# Reading a nanobody interface with Pden_2174

The starting design was a 122-residue nanobody set against Pden_2174, a UPF0235 protein from Alphaproteobacteria.

Target sequence: MTDLSHLARPGAEIAVRVTPRASRNAVILDGEAIRVTVTTVPEDGKANAAVVKLLAKALGVAKSRLVLVRGATARDKLFRID

Starting nanobody: EVQLVESGGGVVQPGGSLRLSCAASGFTFSTGYDYWYRQAAGIERELIASISSDGIARYADSVKGRFTISRDNSENTMYLQMNSLRAEDTGLYYCVKYQISLRGGISGRHVWGQGTLVTVSS

Structure prediction before any mutation:
């Protein structure tokens, strides 16, 4: 639904705010900012994997190109596209 | 704080040309992404062009071959050259930057200008 392909350049950084335990998995452009909701629990690895899947789809890139640079255990996360 | 100001809009006949400018102000060195969006009456905003920091441009099919995005990082200014204008190009044109901040945590947001009006009318 949400198209973020305008951000899909090699070396690009994308900041997202993650809401775990949400009712639905979604990528939302909340006015100016990017929010990702996931149904998974907030524990390490589980929410991050769900976020990567959703964000990669919104960007139109392979999941393997997304590198979590900051915020592994935080709701505010910074990704880089290799 | 970055502010974006568009200029260069106006009234032009079909087939005509306009060049839009987007000047960024504030204490920010320009990196990342710059975009042009447009919005016609009653229609959602449309992303029409983007340019990366290293100058790679992409275009919506609706403008490909007619519009050219460029950026002068030393002047902190982005441009949209619009050729072969059509009535359906009428609308409010916005420049947009995506900004990342690491101060006080991680945040990213799109910064929008107020827009410049382009009217293509015979």
């Amino acid at each position: 639904m949400t198209d973020l392909s305008h951000l899909a350049r090699p070396g690009a950084e994308i900041a997202v705010r993650v809401t775990p335990r949400a009712s639905r998995n979604a990528v939302i452009l909340d006015g100016e900012a990017i929010r990702v909701t996931v149904t998974t629990v907030p524990e390490d690895g589980k929410a991050n994997a769900a976020v990567v899947k959703l964000l990669a789809k919104a960007l139109g890139v392979a999941k393997s190109r997304l590198v979590l640079v900051r915020g592994a255990t935080a709701r505010d996360k910074l990704f880089r596209i290799d | 704080e970055v502010q974006l100001v568009e200029s260069g809009g106006g009234v032009v006949q079909p087939g005509g040309s306009l060049r839009l400018s987007c000047a960024a102000s504030g204490f920010t060195f320009s990196t990342g992404y710059d975009y042009w969006y447009r919005q016609a009456a009653g229609i959602e905003r449309e992303l029409i062009a983007s340019i990366s920091s290293d100058g790679i441009a992409r275009y919506a099919d609706s403008v490909k071959g007619r519009f050219t995005i460029s950026r002068d990082n030393s002047e902190n200014t982005m441009y949209l050259q619009m050729n072969s204008l059509r009535a359906e190009d009428t609308g409010l044109y916005y420049c947009v930057k995506y900004q990342i901040s690491l101060r006080g945590g991680i945040s990213g947001r799109h910064v929008w200008g107020q827009g410049t009006l382009v009217t293509v009318s015979s």

Every structure and outcome here reflects a model's prediction, not a laboratory measurement. Numbering is sequential along each chain, not by an antibody scheme, and all mutations are in the binder.

CDR3 supplied most of the interface. Its Y98, I100, L102 and I106 lay across a surface built mainly of target strands, while R109 and H110 held target E32. Binder Y35, L47 and H110 surrounded target H6 on a short helix, and binder Y33, S52 and R58 gathered at target R9 in the following loop. This design was the first reference, the best so far, on which each step was built.

## CDR1 and the CDR3 strand contacts

Step 1 was Y33T, which was predicted to bind far worse than the reference. The CDR1 tyrosine had rested against target L7, R9 and A12, and with threonine the binder could not be placed reliably. Losing the ring's broad surface, with nothing to compensate, may have been the cost.

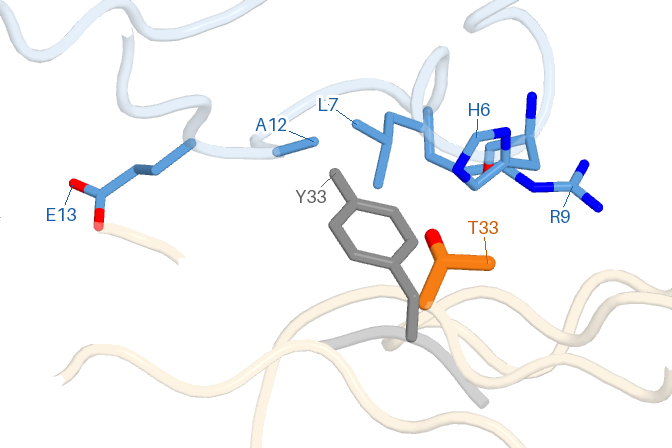
Y33T laid onto the reference pose, with the old side chain gray, the new one orange and target H6, L7, R9 and A12 blue. Each close-up shows one of several predicted models, with close polar atoms joined by dashes; the text goes by what most predictions agree on, which may be fewer bonds.

Step 2 made Y33H+I100M+R109K, and predicted recognition of the target deteriorated sharply. Besides changing the tyrosine, it replaced an isoleucine seated on target E13, I14, A15 and L78, and an arginine salt-bridged to target E32. The swaps look fairly conservative, yet together they left no dependable binding pose.

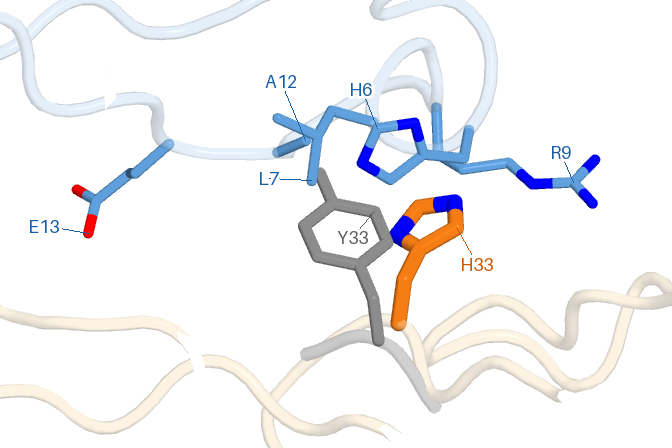
Y33H on the reference pose, near target L7, R9 and A12.

Judged against the reference, I106F in step 3 conferred greatly diminished predicted binding. The isoleucine had nestled against target R70, D76, K77 and L78, whereas the variant's placement was uncertain. A larger, flat ring probably fits this spot less well than a compact branched chain.

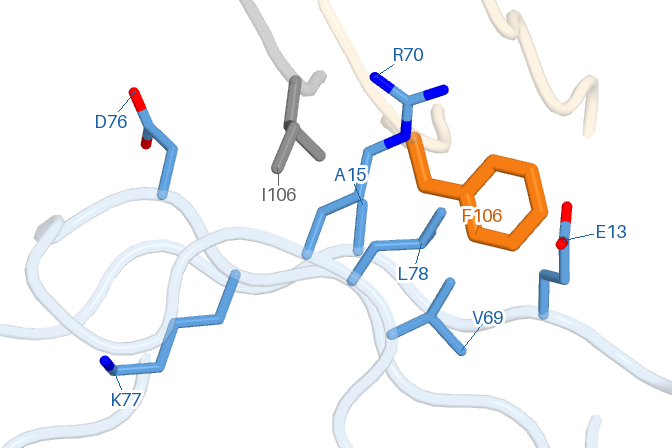
I106F on the reference pose, beside target R70, D76, K77 and L78.

## Around the target's R9 loop and the edge of CDR3

The I56S variant of step 4 was predicted to bind better and became the reference. Both side chains at this CDR2 position only grazed target R9, and elsewhere binder R109 lost its salt bridge to target E32. The contacts do not explain the gain.

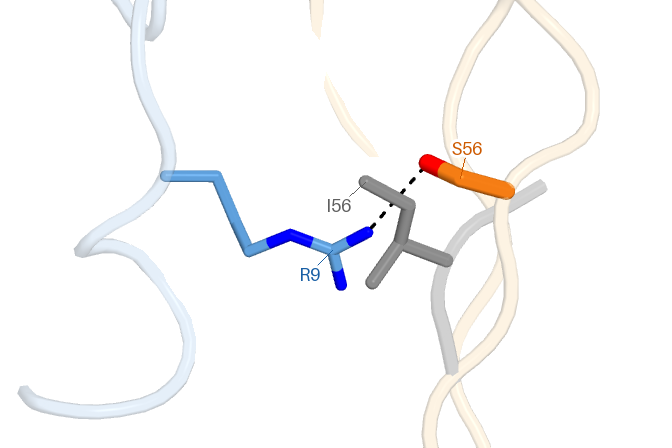
I56S beside target R9.

Versus this new reference, S107M in step 5 was expected to bind far worse. The CDR3 serine had only brushed target A15, but methionine left the complex unresolved. A residue making little contact may still have little room to grow.

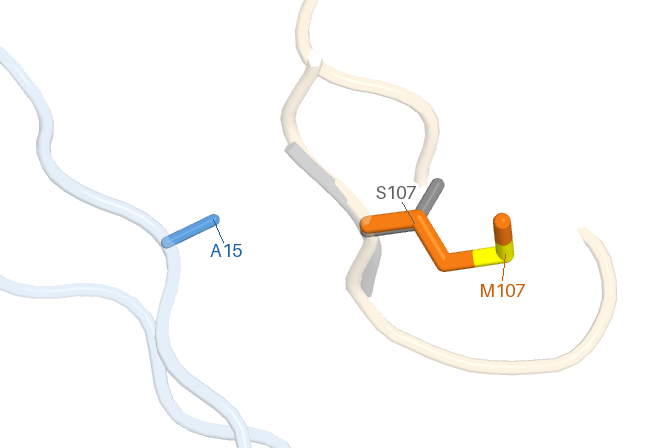
S107M beside target A15.

With S50N+S52E+R58Y in step 6, modelled recognition fell steeply. Both serines had been at the fringe of target R9, and binder R58 had leaned on it despite their shared positive charge. Removing that repulsion and adding an acid sounds attractive, but no credible pose emerged, and the three effects cannot be separated.

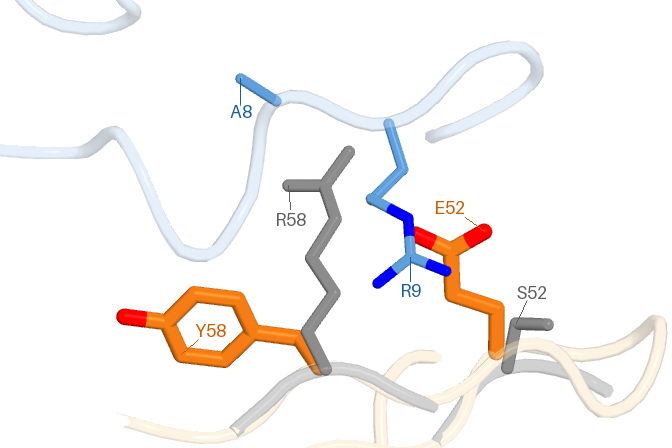
R58Y and S52E on the reference pose, near target A8 and R9.

Step 7, Y33L+R58D+H110F, conferred diminished predicted binding, and the binder sat differently. Position 33 moved from target R9 and A12 to target V16 and R17. Position 58 left target R9 to form a salt bridge with target R75, close to the like charge of target D76. Binder H110 had hydrogen-bonded to target H6 and E32, while F110 lay against target L78. The new contacts apparently did not repay the loss of the original arrangement.

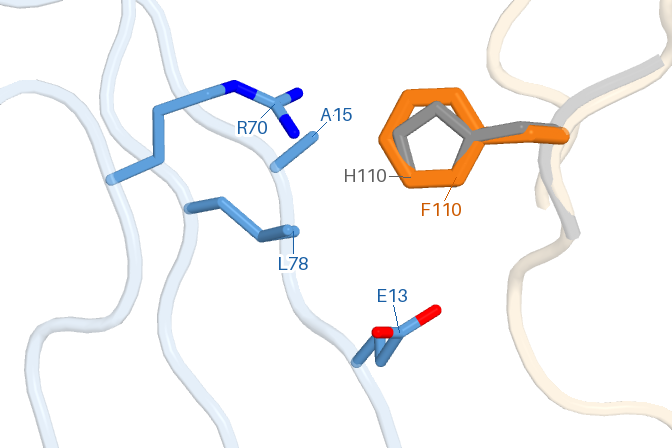
H110F with the old binder laid onto the new pose, near target E13, A15, R70 and L78.

The R58H variant of step 8 was computed to bind far worse. Histidine should ease the repulsion with target R9, yet the binder had no well-defined position. Arginines can stack against one another, so the long side chain's contact may have outweighed its charge penalty.

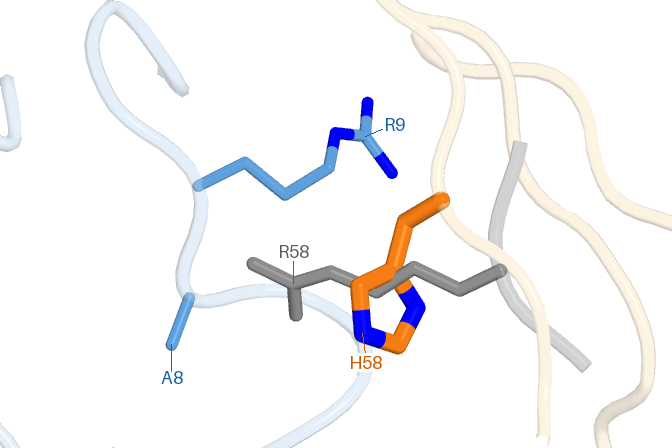
R58H near target A8 and R9.

Step 9, S56W, was predicted to bind better than the reference and was carried forward. Serine had skimmed target R9, and tryptophan made no consistent target contact at all. Shrinking and then enlarging this residue had both helped, so neither size nor direct contact offers an explanation.

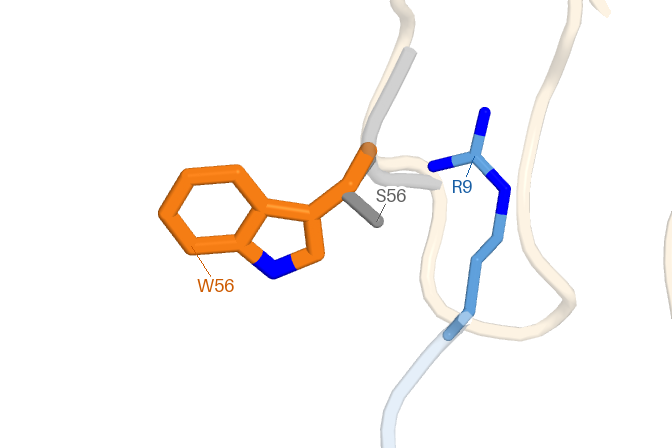
S56W with target R9.

## Across the CDRs and the target's H6 helix

When step 10 introduced Y33R+L102D+R109V, expected recognition deteriorated badly. Binder Y33 had met target R9 and A12, binder L102 had lightly touched target R70 and L78, and binder R109 had rested on target E32. The variant could not be positioned with confidence. Another positive charge near target R9 is one possible cause among several.

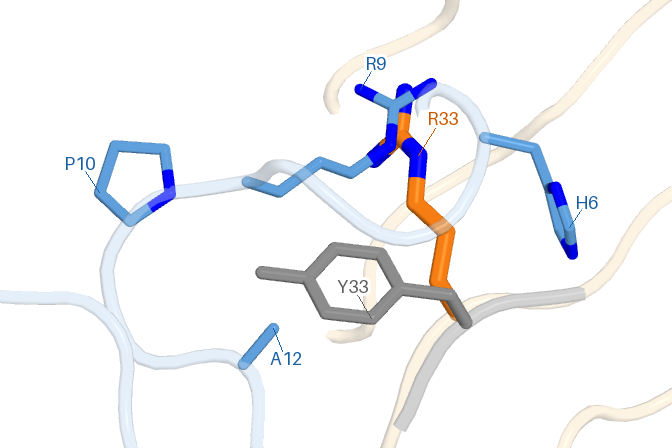
Y33R on the reference pose, near target H6, R9, P10 and A12.

Against the reference, S50R+R58Q+I106Q in step 11 conferred much weaker predicted binding. By now binder S50 was hydrogen-bonded to target R9, with binder R58 alongside. The mutations disturbed both and put a polar amide in place of the hydrophobic contact with target R70 and L78. No reliable pose remained to show which mattered most.

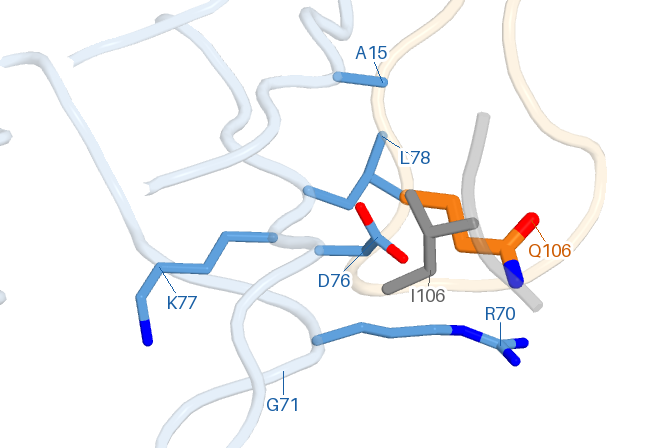
I106Q on the reference pose, beside target R70, D76, K77 and L78.

The G108M variant of step 12 was modelled as a far poorer binder. This CDR3 glycine had sat just within reach of target A15, E32 and A33, and methionine gave no convincing complex. Glycine may allow a close approach or a backbone shape that a bulky residue cannot.

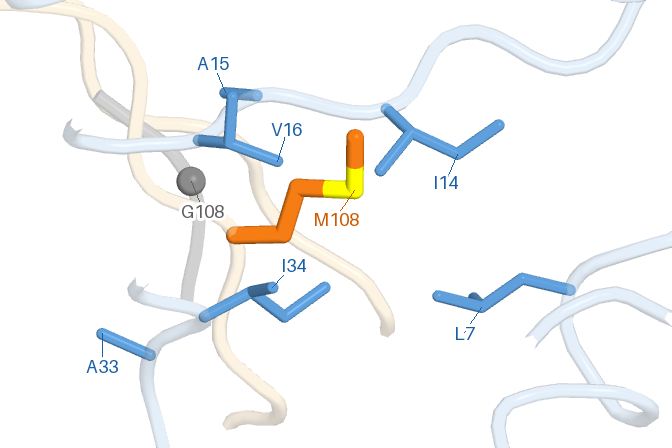
G108M on the reference pose, near target I14, A15, A33 and I34.

In step 13, Y35F+S50T+I106H was predicted to bind far worse than the reference. Binder F35 still touched target H6 but lacked the hydroxyl that had bonded to its backbone. Binder T50 lost the hydrogen bond to target R9, and binder H106 kept target R70 and L78 but lost target D76 and K77.

Elsewhere, binder S52 gained contact with target R9 as binder R58 lost it. Binder I100 slipped off target I14, and binder W112 lost a hydrogen bond to the backbone of target G31. Modest changes seem to have loosened the interface widely.

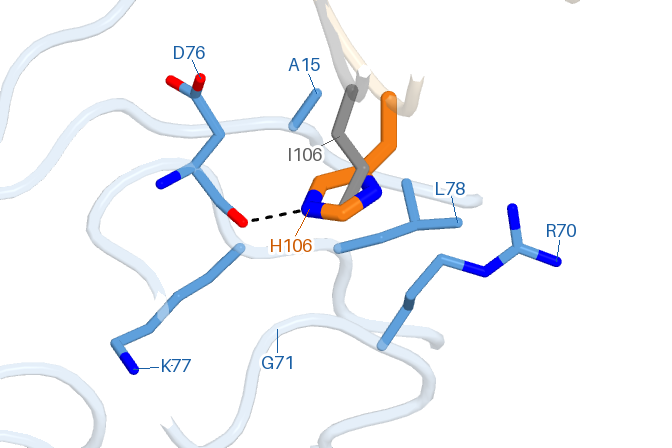
I106H beside target R70, D76, K77 and L78.

With Y33V+S50V+R109K in step 14, predicted recognition declined. Binder V33 retained target R9 but not target A12, and V50 had no hydroxyl to bond with that arginine. Binder K109 still met target E32. Binder S52 again replaced R58 against target R9, binder Y35 lost its bond to target H6, and binder I100 left target A15. The missing hydrogen bonds plausibly contributed.

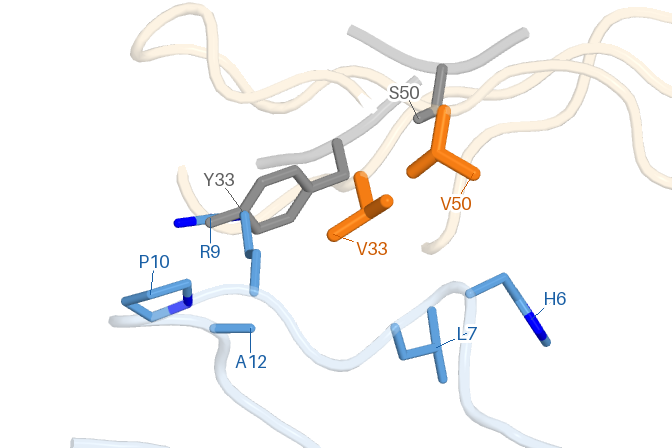
Y33V and S50V near target H6, R9 and A12.

Step 15, H110L, conferred greatly reduced computed binding. Histidine had linked two parts of the target, hydrogen-bonding to H6 and to the backbone of E32. Leucine's side chain cannot form such bonds, which may be why the binder found no clear seat.

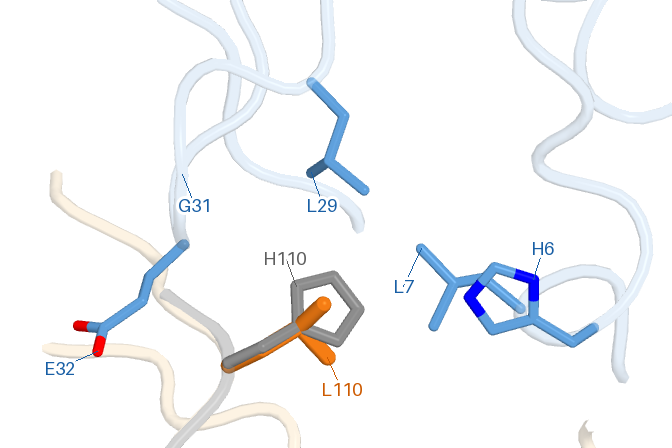
H110L near target H6, L29, G31 and E32.

The Y35T+S107W+R109N variant of step 16 was expected to bind far worse. It shortened the residues reaching target H6 and E32 and added bulk near target A15, leaving no trustworthy pose. That agrees with S107M, although tryptophan cannot be singled out.

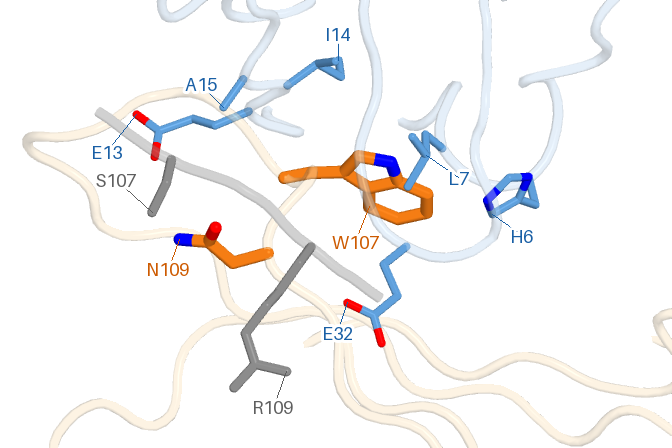
S107W and R109N on the reference pose, near target H6, A15 and E32.

## CDR1 and CDR2 together

Versus the reference, Y33N+D34M+W56E in step 17 was predicted to bind far better, and all three mutations were kept. Where tryptophan had lacked a lasting contact, E56 formed a salt bridge with target R9 and hydrogen-bonded to it through its own backbone. Binder N33 stayed against that arginine but gave up target A12. Neither residue at binder position 34 touched the target consistently.

Binder S52 also closed onto target R9, binder R58 bonded to the backbone of target A8, and binder R109 regained its salt bridge with target E32. The charge pairing at E56 is an appealing explanation, but no variant isolated it.

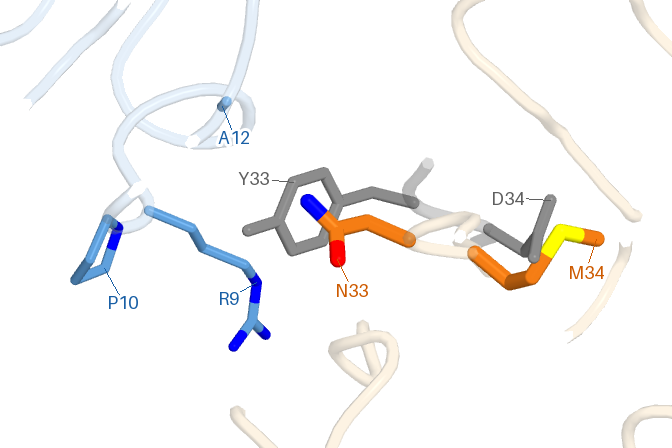
Y33N and D34M with target R9, P10 and A12.

## What this target wants

The best design came from step 17. It differed from the start by Y33N+D34M+I56E and was predicted to bind far better, with a confidently modelled interface.

Final nanobody: EVQLVESGGGVVQPGGSLRLSCAASGFTFSTGNMYWYRQAAGIERELIASISSDGEARYADSVKGRFTISRDNSENTMYLQMNSLRAEDTGLYYCVKYQISLRGGISGRHVWGQGTLVTVSS

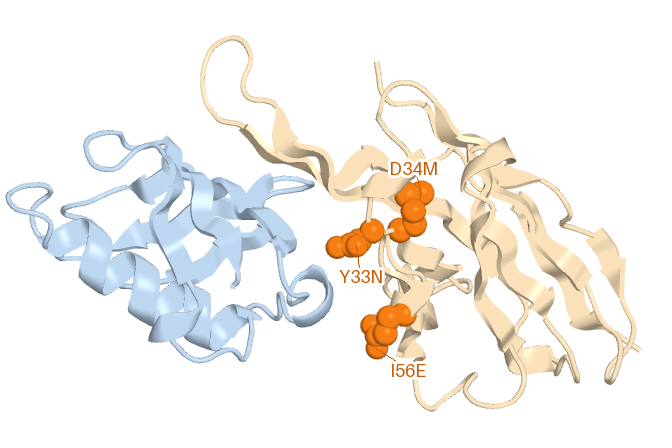
The whole final complex, with the target pale blue, the binder pale orange and side chains that differ from the start as orange spheres.

On the target's strands, the predictions favor well-fitted hydrophobic side chains. Binder Y98 covered target L7, I14 and I34 and bonded to the backbone of target A15, while isoleucines at binder positions 100 and 106 shared target L78. Positions 107 and 108 did best as small serine and glycine.

Around target H6 and E32, they favor side chains that combine close contact with polar bonds: tyrosine at 35, histidine at 110 and arginine at 109, supported by framework L47. Of these, only position 110 was tested alone.

At target R9, they favor a polar surround of binder N33, S50, S52, E56 and R58, with M34 as part of the same package. Asparagine's success at 33 in that setting does not show that the tyrosine can be removed on its own.

The predictions argue against bulk at 107 or 108, a ring at 106, a nonpolar side chain at 110, and replacing binder R58 merely because it sits beside another positive charge.